# Interface replacements in an antibody Fv against a ChsH2 OB-fold protein

The target was a ChsH2 C-terminal OB-fold domain-containing protein from Alphaproteobacteria.

Target sequence: MHPEQDYLAFLTEGRFMLQRAQGSGTYVFHPRVAAPGTGESDLEWVEASGDGVVYSTTVVRNKPPAEDYNVALIDLAEGVRMMGRVVGMDPAAVAIGMKVKAQVGEIDGKPAVLFTRVGA

Starting Fv, numbered sequentially along each chain: VH: QVQLVQSGAEVKKPGASVKVSCKASGYTFAKNFINWVRQAPGQGLEWMGWIFPALGFANYAQKVQGRVTMTADTSTSTAYMDLRSLRSDDTAVYYCARILGFIRNEDDYDEDVWGQGTTVTVSS VL: DIVMTQTPLSLSVTPGQPASISCKSSQSLSFFLFPTQYYWYLQKPGQPPQLLIYEVSNRFSGVPDRFSGSGSGTDFTLKISRVEAEDVGIYYCMQLSYSSGTFGQGTKVEIK

Here is the predicted structure of the unmutated complex.
Amino acid sequence: MHPEQDYLAFLTEGRFMLQRAQGSGTYVFHPRVAAPGTGESDLEWVEASGDGVVYSTTVVRNKPPAEDYNVALIDLAEGVRMMGRVVGMDPAAVAIGMKVKAQVGEIDGKPAVLFTRVGA
Amino acid sequence: QVQLVQSGAEVKKPGASVKVSCKASGYTFAKNFINWVRQAPGQGLEWMGWIFPALGFANYAQKVQGRVTMTADTSTSTAYMDLRSLRSDDTAVYYCARILGFIRNEDDYDEDVWGQGTTVTVSS
Amino acid sequence: DIVMTQTPLSLSVTPGQPASISCKSSQSLSFFLFPTQYYWYLQKPGQPPQLLIYEVSNRFSGVPDRFSGSGSGTDFTLKISRVEAEDVGIYYCMQLSYSSGTFGQGTKVEIK
Repeated sequence: MHPEQDYLAFLTEGRFMLQRAQGSGTYVFHPRVAAPGTGESDLEWVEASGDGVVYSTTVVRNKPPAEDYNVALIDLAEGVRMMGRVVGMDPAAVAIGMKVKAQVGEIDGKPAVLFTRVGA
Repeated sequence: QVQLVQSGAEVKKPGASVKVSCKASGYTFAKNFINWVRQAPGQGLEWMGWIFPALGFANYAQKVQGRVTMTADTSTSTAYMDLRSLRSDDTAVYYCARILGFIRNEDDYDEDVWGQGTTVTVSS
Repeated sequence: DIVMTQTPLSLSVTPGQPASISCKSSQSLSFFLFPTQYYWYLQKPGQPPQLLIYEVSNRFSGVPDRFSGSGSGTDFTLKISRVEAEDVGIYYCMQLSYSSGTFGQGTKVEIK
């Protein structure tokens, strides 16, 4: 079982997937072989809704020519929290409580989940 | 000068907890990961987890998941690693480290810095 | 979990001769928010580890040019073109990612 490789393979297909414990229905992130806390090993892959809310946010500032970017904690509708990058807006304008939607994009030419503000 | 200074040695009994502190200076503490690494006597290095202080977010190694909590106080630039339900095989030197290249920011002056280590001895 | 496997676990090298250490990861690069990073560290007795190579092949500031790193996919190599007495210690490869970190078992390098 290679949960991290499976997750990356889904991203390469354009799919943002989460694991869910079949017994409890609890979602899990990051990819792993067993649910934290309960030890459940019957995890299944489920397509994420992509709906989230910014829980906390910061700007990573860089020396030119590298650009500044946002790093945030995102509360997903499925009840898990993940670290993410909000794009398509000024990184400093990302605010706690902002509604965001996930999409599969790229960071440095690699597939990644990115978040954009809903209603922009 | 970038520095990580750790709390002093600890002797504990099985079943107790230990909390090791790591005080940072000379860089922007909040926006750089702190990693925790331990080394049992005569053994190799074992990664325990990291924390990103600005977001208060941590990930832990599977082996210690459930027994460890990593926290950070950005107002004092201090990271903490709390290991519970200690066993004799938790006897080790515990390091905190700012490892180069994990997040790049304006403070990233190509620094890789390790604390001096904290010896934790668990014996009955 | 990602496993990093070092070979050999021990080297005895005549001063001035080359040395090579191999590290294999159990899976290739992953990327959740930032790429998995690969490092080489040297630990001398009684000291914390010190960085030699980051991002597979970049020498850390102050590291002599006799040290070089290379690799791709799952296979990584540290080379020392001419081993000196100060190079004695235990060498570790390391991967570090969003989800995990792993050191290799270590390679003890000694002068013969």

Every structure and binding outcome described here was computed, and none was measured experimentally.

## 1. VH F52D + VL L33E

VH Phe52 in CDR-H2 lay against target Thr58 and Met83, while VL Leu33 in CDR-L1 covered target Met83, Gly84 and Arg85. When both replacements were introduced into the starting design, predicted binding declined sharply. No reliable pose emerged. Placing carboxylates around the nonpolar Met83 was probably costly, although neither replacement was tested alone.

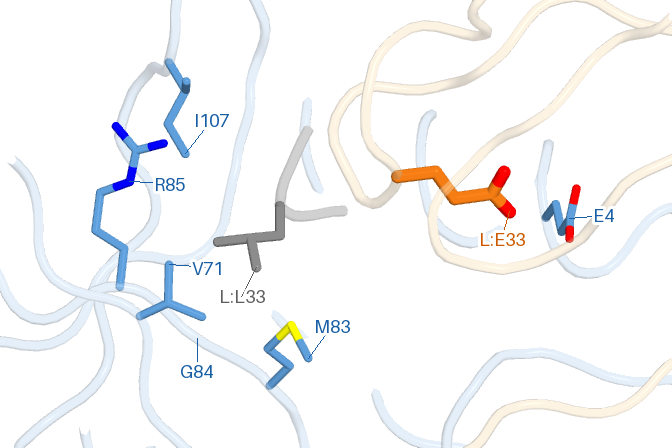
VL L33E is overlaid on the earlier pose near target Met83, Gly84 and Arg85, with the old side chain gray, the new one orange and target residues blue. These views use one predicted model apiece and draw its polar contacts as dashes; the description keeps to bonds found in a majority of the models.

## 2. VH F52V + VH E106Q

Valine replaced the VH Phe52 ring beside target Thr58 and Met83. VH Glu106 in CDR-H3 had rested on target Arg61, their backbones sharing a hydrogen bond. The pair made the Fv bind far worse in the prediction, and its position was uncertain. Valine is nonpolar but, like aspartate, lacks the broad face of phenylalanine, so ring loss may explain both results. Removing a negative charge near Arg61 could also have contributed.

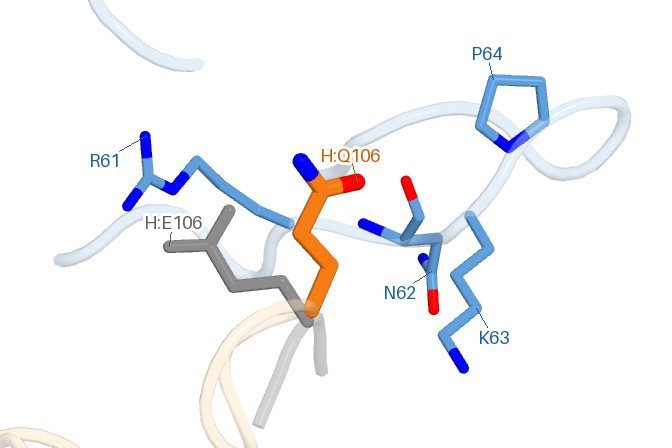
VH E106Q is shown with target Arg61, Asn62, Lys63 and Pro64.

## 3. VH F57L + VH R104D

VH Phe57 in CDR-H2 contacted target Leu73 and Met83, whereas VH Arg104 in CDR-H3 only grazed target Val60, Arg61, Asn62 and Tyr69. The variant was predicted to bind much less strongly than the starting design. Its contacts could not be assigned. Leucine may have covered the nonpolar patch less fully, or the charge reversal may have disturbed an already acidic CDR-H3.

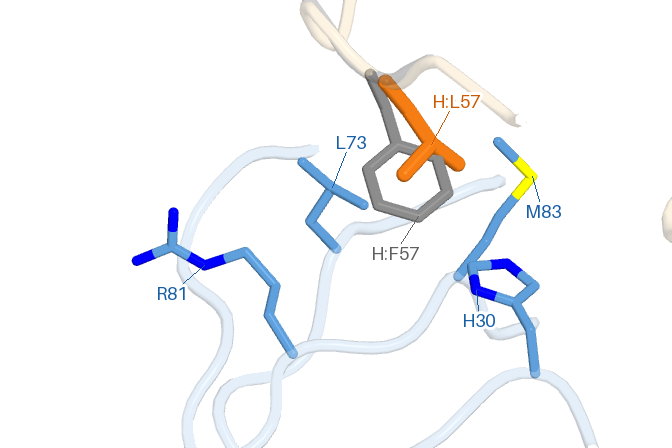
VH F57L is shown with target His30, Leu73, Arg81 and Met83.

## 4. VL Y98L + VL S100R

In CDR-L3, VL Tyr98 lay against target His30 and Met83 and hydrogen-bonded to the Met83 backbone, while VL Ser100 made no lasting contact. With these replacements, the modelled Fv gripped the target less well. No dependable pose was found. Leucine cannot supply tyrosine's side-chain hydrogen bond, a plausible cost, though the bulky arginine may also have interfered.

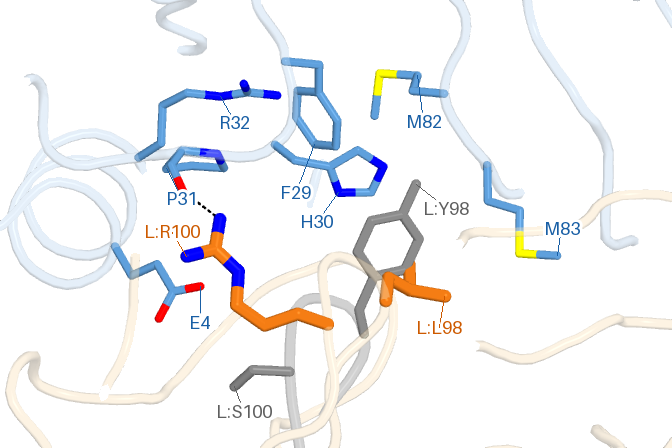
VL Y98L + S100R is shown with target Glu4, Phe29, His30 and Met83.

## 5. VL L33F + VL Y98F

VL Leu33 and VL Tyr98 both touched target Met83, the tyrosine also bonding to its backbone. Relative to the starting design, this variant was predicted to bind worse. Its placement remained unresolved. Phenylalanine kept the ring at 98 without the hydroxyl, suggesting that the hydrogen bond mattered, but crowding at 33 was an equally possible cause.

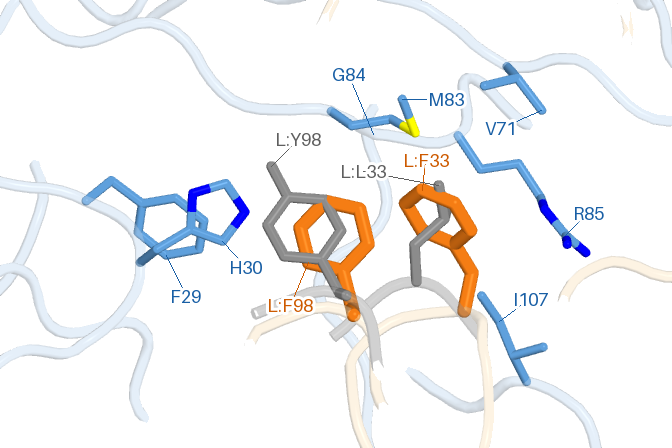
VL L33F + Y98F is shown with target His30, Met83, Gly84 and Arg85.

## 6. VH A54G + VH I103V

VH Ala54 in CDR-H2 touched target Thr58, and VH Ile103 in CDR-H3 touched Val60 on the same target strand. The pair counted as a loss for predicted binding and gave no trustworthy pose. Each replacement removed a carbon, which may have loosened packing along the strand. Glycine could also have made CDR-H2 more flexible.

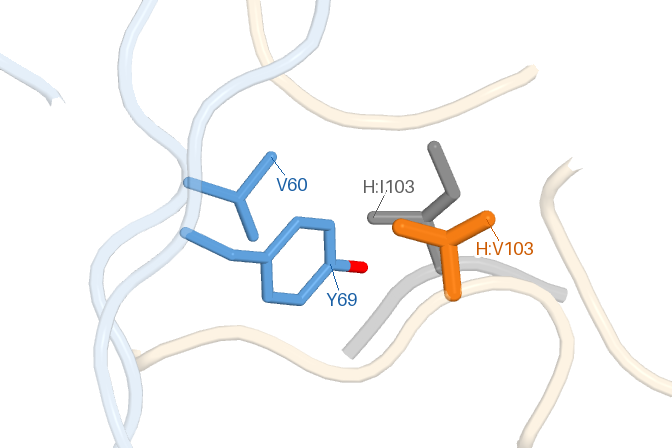
VH I103V is shown with target Val60 and Tyr69.

## 7. VH L55E + VH Y109M

VH Leu55 in CDR-H2 sat on target strand residues Ser56 to Thr58 and Val71 to Leu73. VH Tyr109 in CDR-H3 leaned on target Lys63. When the replacements were introduced, computed binding fell steeply. The complex could not be modelled with confidence. Burying a charge on this uncharged strand surface was a likely penalty, possibly compounded by losing the ring beside Lys63.

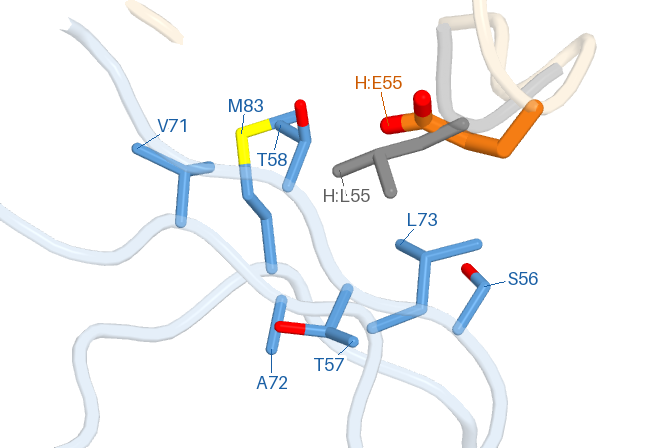
VH L55E is overlaid on the earlier pose near target Ser56 to Thr58 and Val71 to Leu73.

## 8. VL S99K + VL S100G

VL Ser99 in CDR-L3 hydrogen-bonded to target Glu4 and touched His30; VL Ser100 had no steady partner. The replacements made predicted binding far worse and left the pose uncertain. Although lysine could in principle pair with Glu4, it may have been too long for this site, and glycine may have loosened the loop.

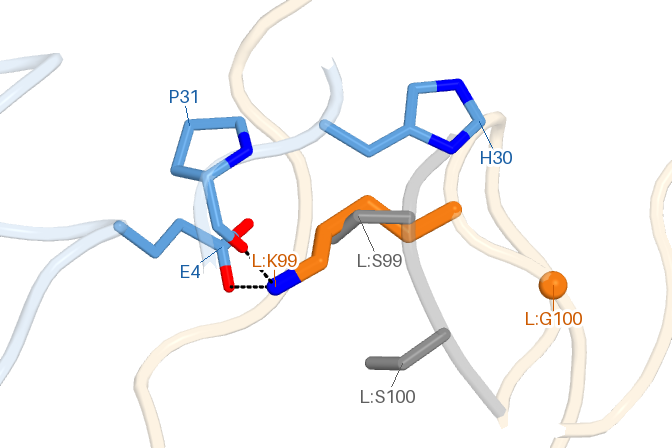
VL S99K + S100G is shown with target Glu4, His30 and Pro31.

## 9. VL S28R + VL Y98K

VL Ser28 in CDR-L1 had no persistent contact, whereas VL Tyr98 engaged target His30 and Met83. The variant was expected to bind much less strongly than the starting design. No clear binding mode was obtained. Like leucine and phenylalanine, lysine lacked the combination of ring and hydroxyl, which probably hurt, although the arginine's effect could not be separated.

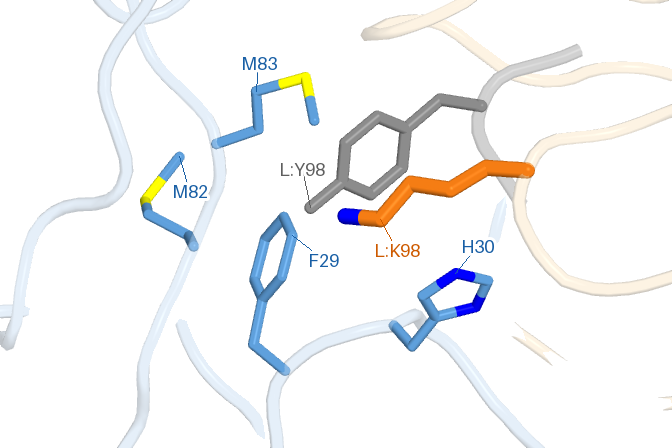
VL Y98K is shown with target Phe29, His30, Met82 and Met83.

## 10. VH L55F + VL L33Y

Aromatic residues replaced VH Leu55, on the target strands around Thr57 and Ala72, and VL Leu33, over target Met83 to Arg85. Relative to the starting design, still the best design so far, predicted binding was worse. The new contacts could not be established. Rigid, larger rings may have fitted one or both sites less well than leucine.

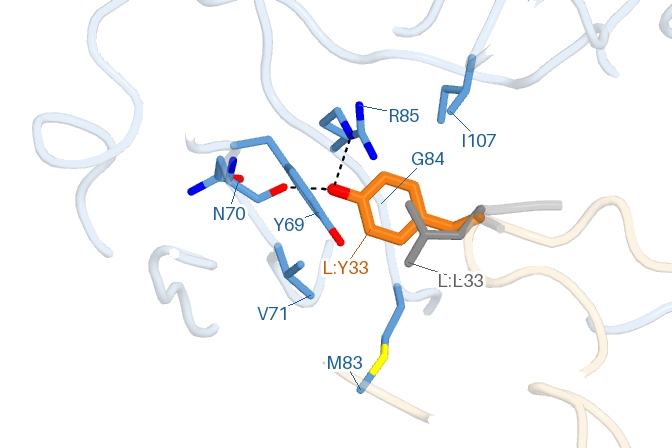
VL L33Y is shown with target Val71, Met83, Gly84 and Arg85.

## 11. VH F57Y + VL T36P

VH Phe57 contacted target Leu73 and Met83, while VL Thr36 in CDR-L1 had no stable target contact. The pair was a large win for predicted binding and became the best design so far.

VH Tyr57 kept the same partners, and VL Pro36 made no steady contact either. Elsewhere, the VH Leu55 backbone gained a hydrogen bond to target Ser56, and VH Glu106 reached target Asn62 and Lys63. VH Leu55 lost contact with target Leu73, as did VL Gln27 with target Gln5. Contacts at the replaced positions did not explain the gain. Proline may have stiffened CDR-L1 in a favorable shape, but its effect was not isolated.

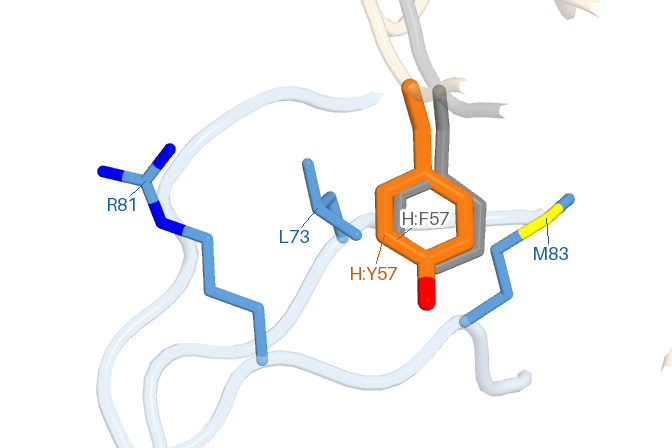
VH F57Y is shown with target Leu73, Arg81 and Met83.

## 12. VH R104K + VL S30I

In variant 11, VH Arg104 only brushed target Val60 to Asn62. VL Ser30 in CDR-L1 touched target Glu4 and hydrogen-bonded to its backbone. When both replacements were introduced, predicted binding improved, and both were carried forward.

VL Ile30 gave up the hydrogen bond but packed against Glu4 and Leu8 on the target's N-terminal helix. The backbones of VH Lys104 and VL Ser28 gained hydrogen bonds to target Tyr69 and Gln5, respectively. Nonpolar coverage of the helix plausibly helped, as may the new bonds.

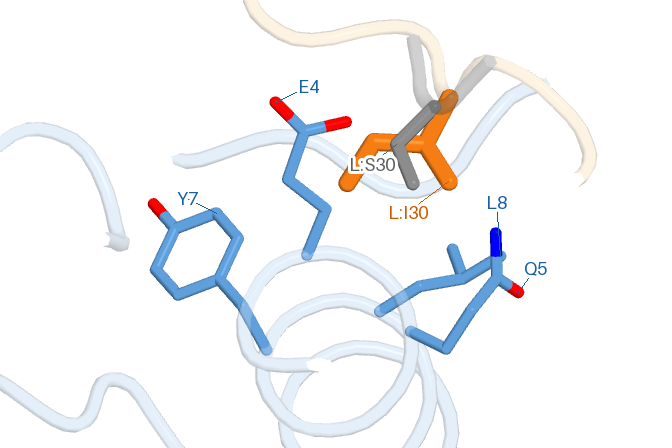
VL S30I is shown with target Glu4, Gln5, Tyr7 and Leu8.

## 13. VH Y57F + VL L29I

VH Tyr57, against target Leu73 and Met83, reverted to phenylalanine. VL Leu29 in CDR-L1 had no consistent target contact. With these replacements, the modelled Fv gripped the target better than variant 12, and both were kept.

VH Phe57 retained the same contacts, VL Ile29 just reached target Glu4, and VL Phe32 gained contact with target His30. The hydroxyl at 57 thus appeared dispensable. The β-branched isoleucine may have adjusted CDR-L1, although either replacement could have produced the gain.

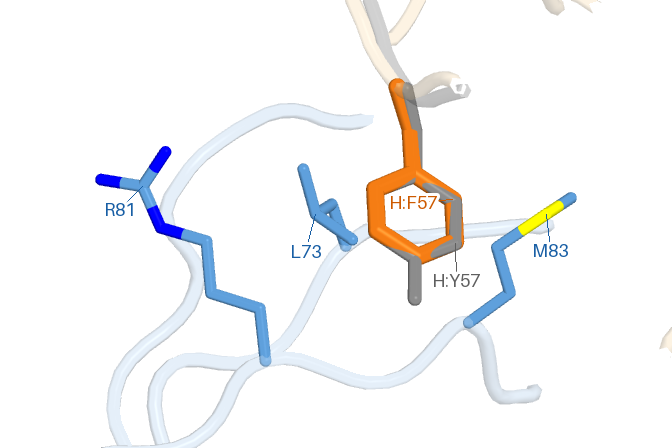
VH Y57F is shown with target Leu73, Arg81 and Met83.

## 14. VL F32I + VL Y98V

VL Phe32 in CDR-L1 nestled among target Glu4, Tyr7, Phe29, His30 and Pro31. VL Tyr98 contacted target Phe29, His30 and Met83 and bonded to the Met83 backbone. The variant was predicted to bind far less strongly than the best design so far and was not retained.

VL Ile32 reached only Phe29 and His30, and VL Val98 held no steady contact. The backbone hydrogen bonds from VH Leu55 to target Ser56 and from VL Ser28 to target Gln5 disappeared, as did Leu55 packing against Met83. Contacts gained by VH Asn59, VH Lys104 and VL Gln27, with target His30, Tyr69 and Glu4 respectively, did not compensate. The smaller side chains probably could not span the surfaces that the rings had covered.

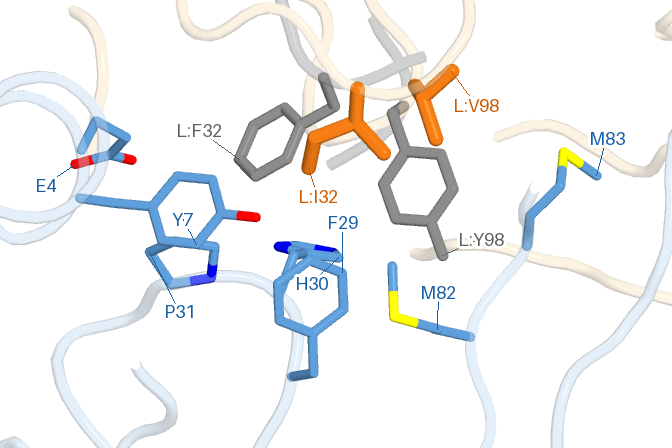
VL F32I + Y98V is shown with target Tyr7, Phe29, His30, Pro31 and Met83.

## Final design and target preferences

Variant 13 was the best overall, with predicted binding far better than at the start. It carried VH R104K and VL L29I + S30I + T36P.

Final Fv: VH: QVQLVQSGAEVKKPGASVKVSCKASGYTFAKNFINWVRQAPGQGLEWMGWIFPALGFANYAQKVQGRVTMTADTSTSTAYMDLRSLRSDDTAVYYCARILGFIKNEDDYDEDVWGQGTTVTVSS VL: DIVMTQTPLSLSVTPGQPASISCKSSQSIIFFLFPPQYYWYLQKPGQPPQLLIYEVSNRFSGVPDRFSGSGSGTDFTLKISRVEAEDVGIYYCMQLSYSSGTFGQGTKVEIK

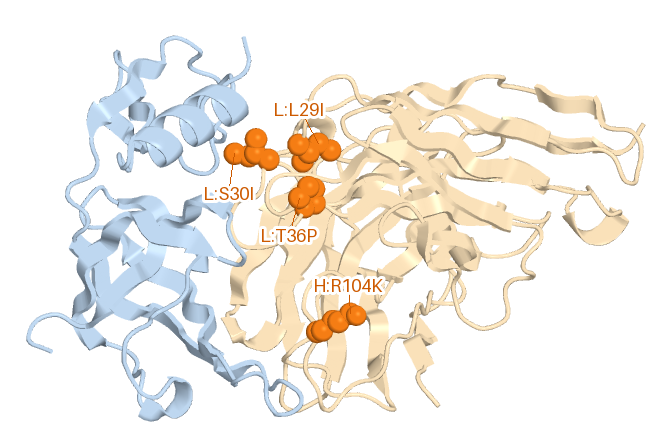
The final complex is shown with the target pale blue, the Fv pale orange and side chains that differ from the start as orange spheres.

The predictions favored a nonpolar cluster around target Met83 and the neighboring strands: aromatic rings at VH 50, 52 and 57, and leucines at VH 55 and VL 33. VH Ala54 and Ile103 extended this packing to target Thr58 and Val60. Beside the target's Phe29 to Pro31 loop, they favored VL Phe32, a small hydrogen-bonding serine at VL 99, and VL Tyr98, which also bonded to the Met83 backbone.

At the edges of the final model, VL Ile30 covered the target helix, and the accompanying VL Ile29 and Pro36 possibly shaped CDR-L1. Target Arg61 was held through its backbone by VH Asn105 and Glu106, and through a salt bridge by VH Asp107.

The predictions disfavored variants that put charges into the nonpolar cluster or at VL 99, shrank the contacting rings, enlarged the two leucines or replaced VL Tyr98. Because replacements always came in pairs, these preferences for individual positions remain inferences.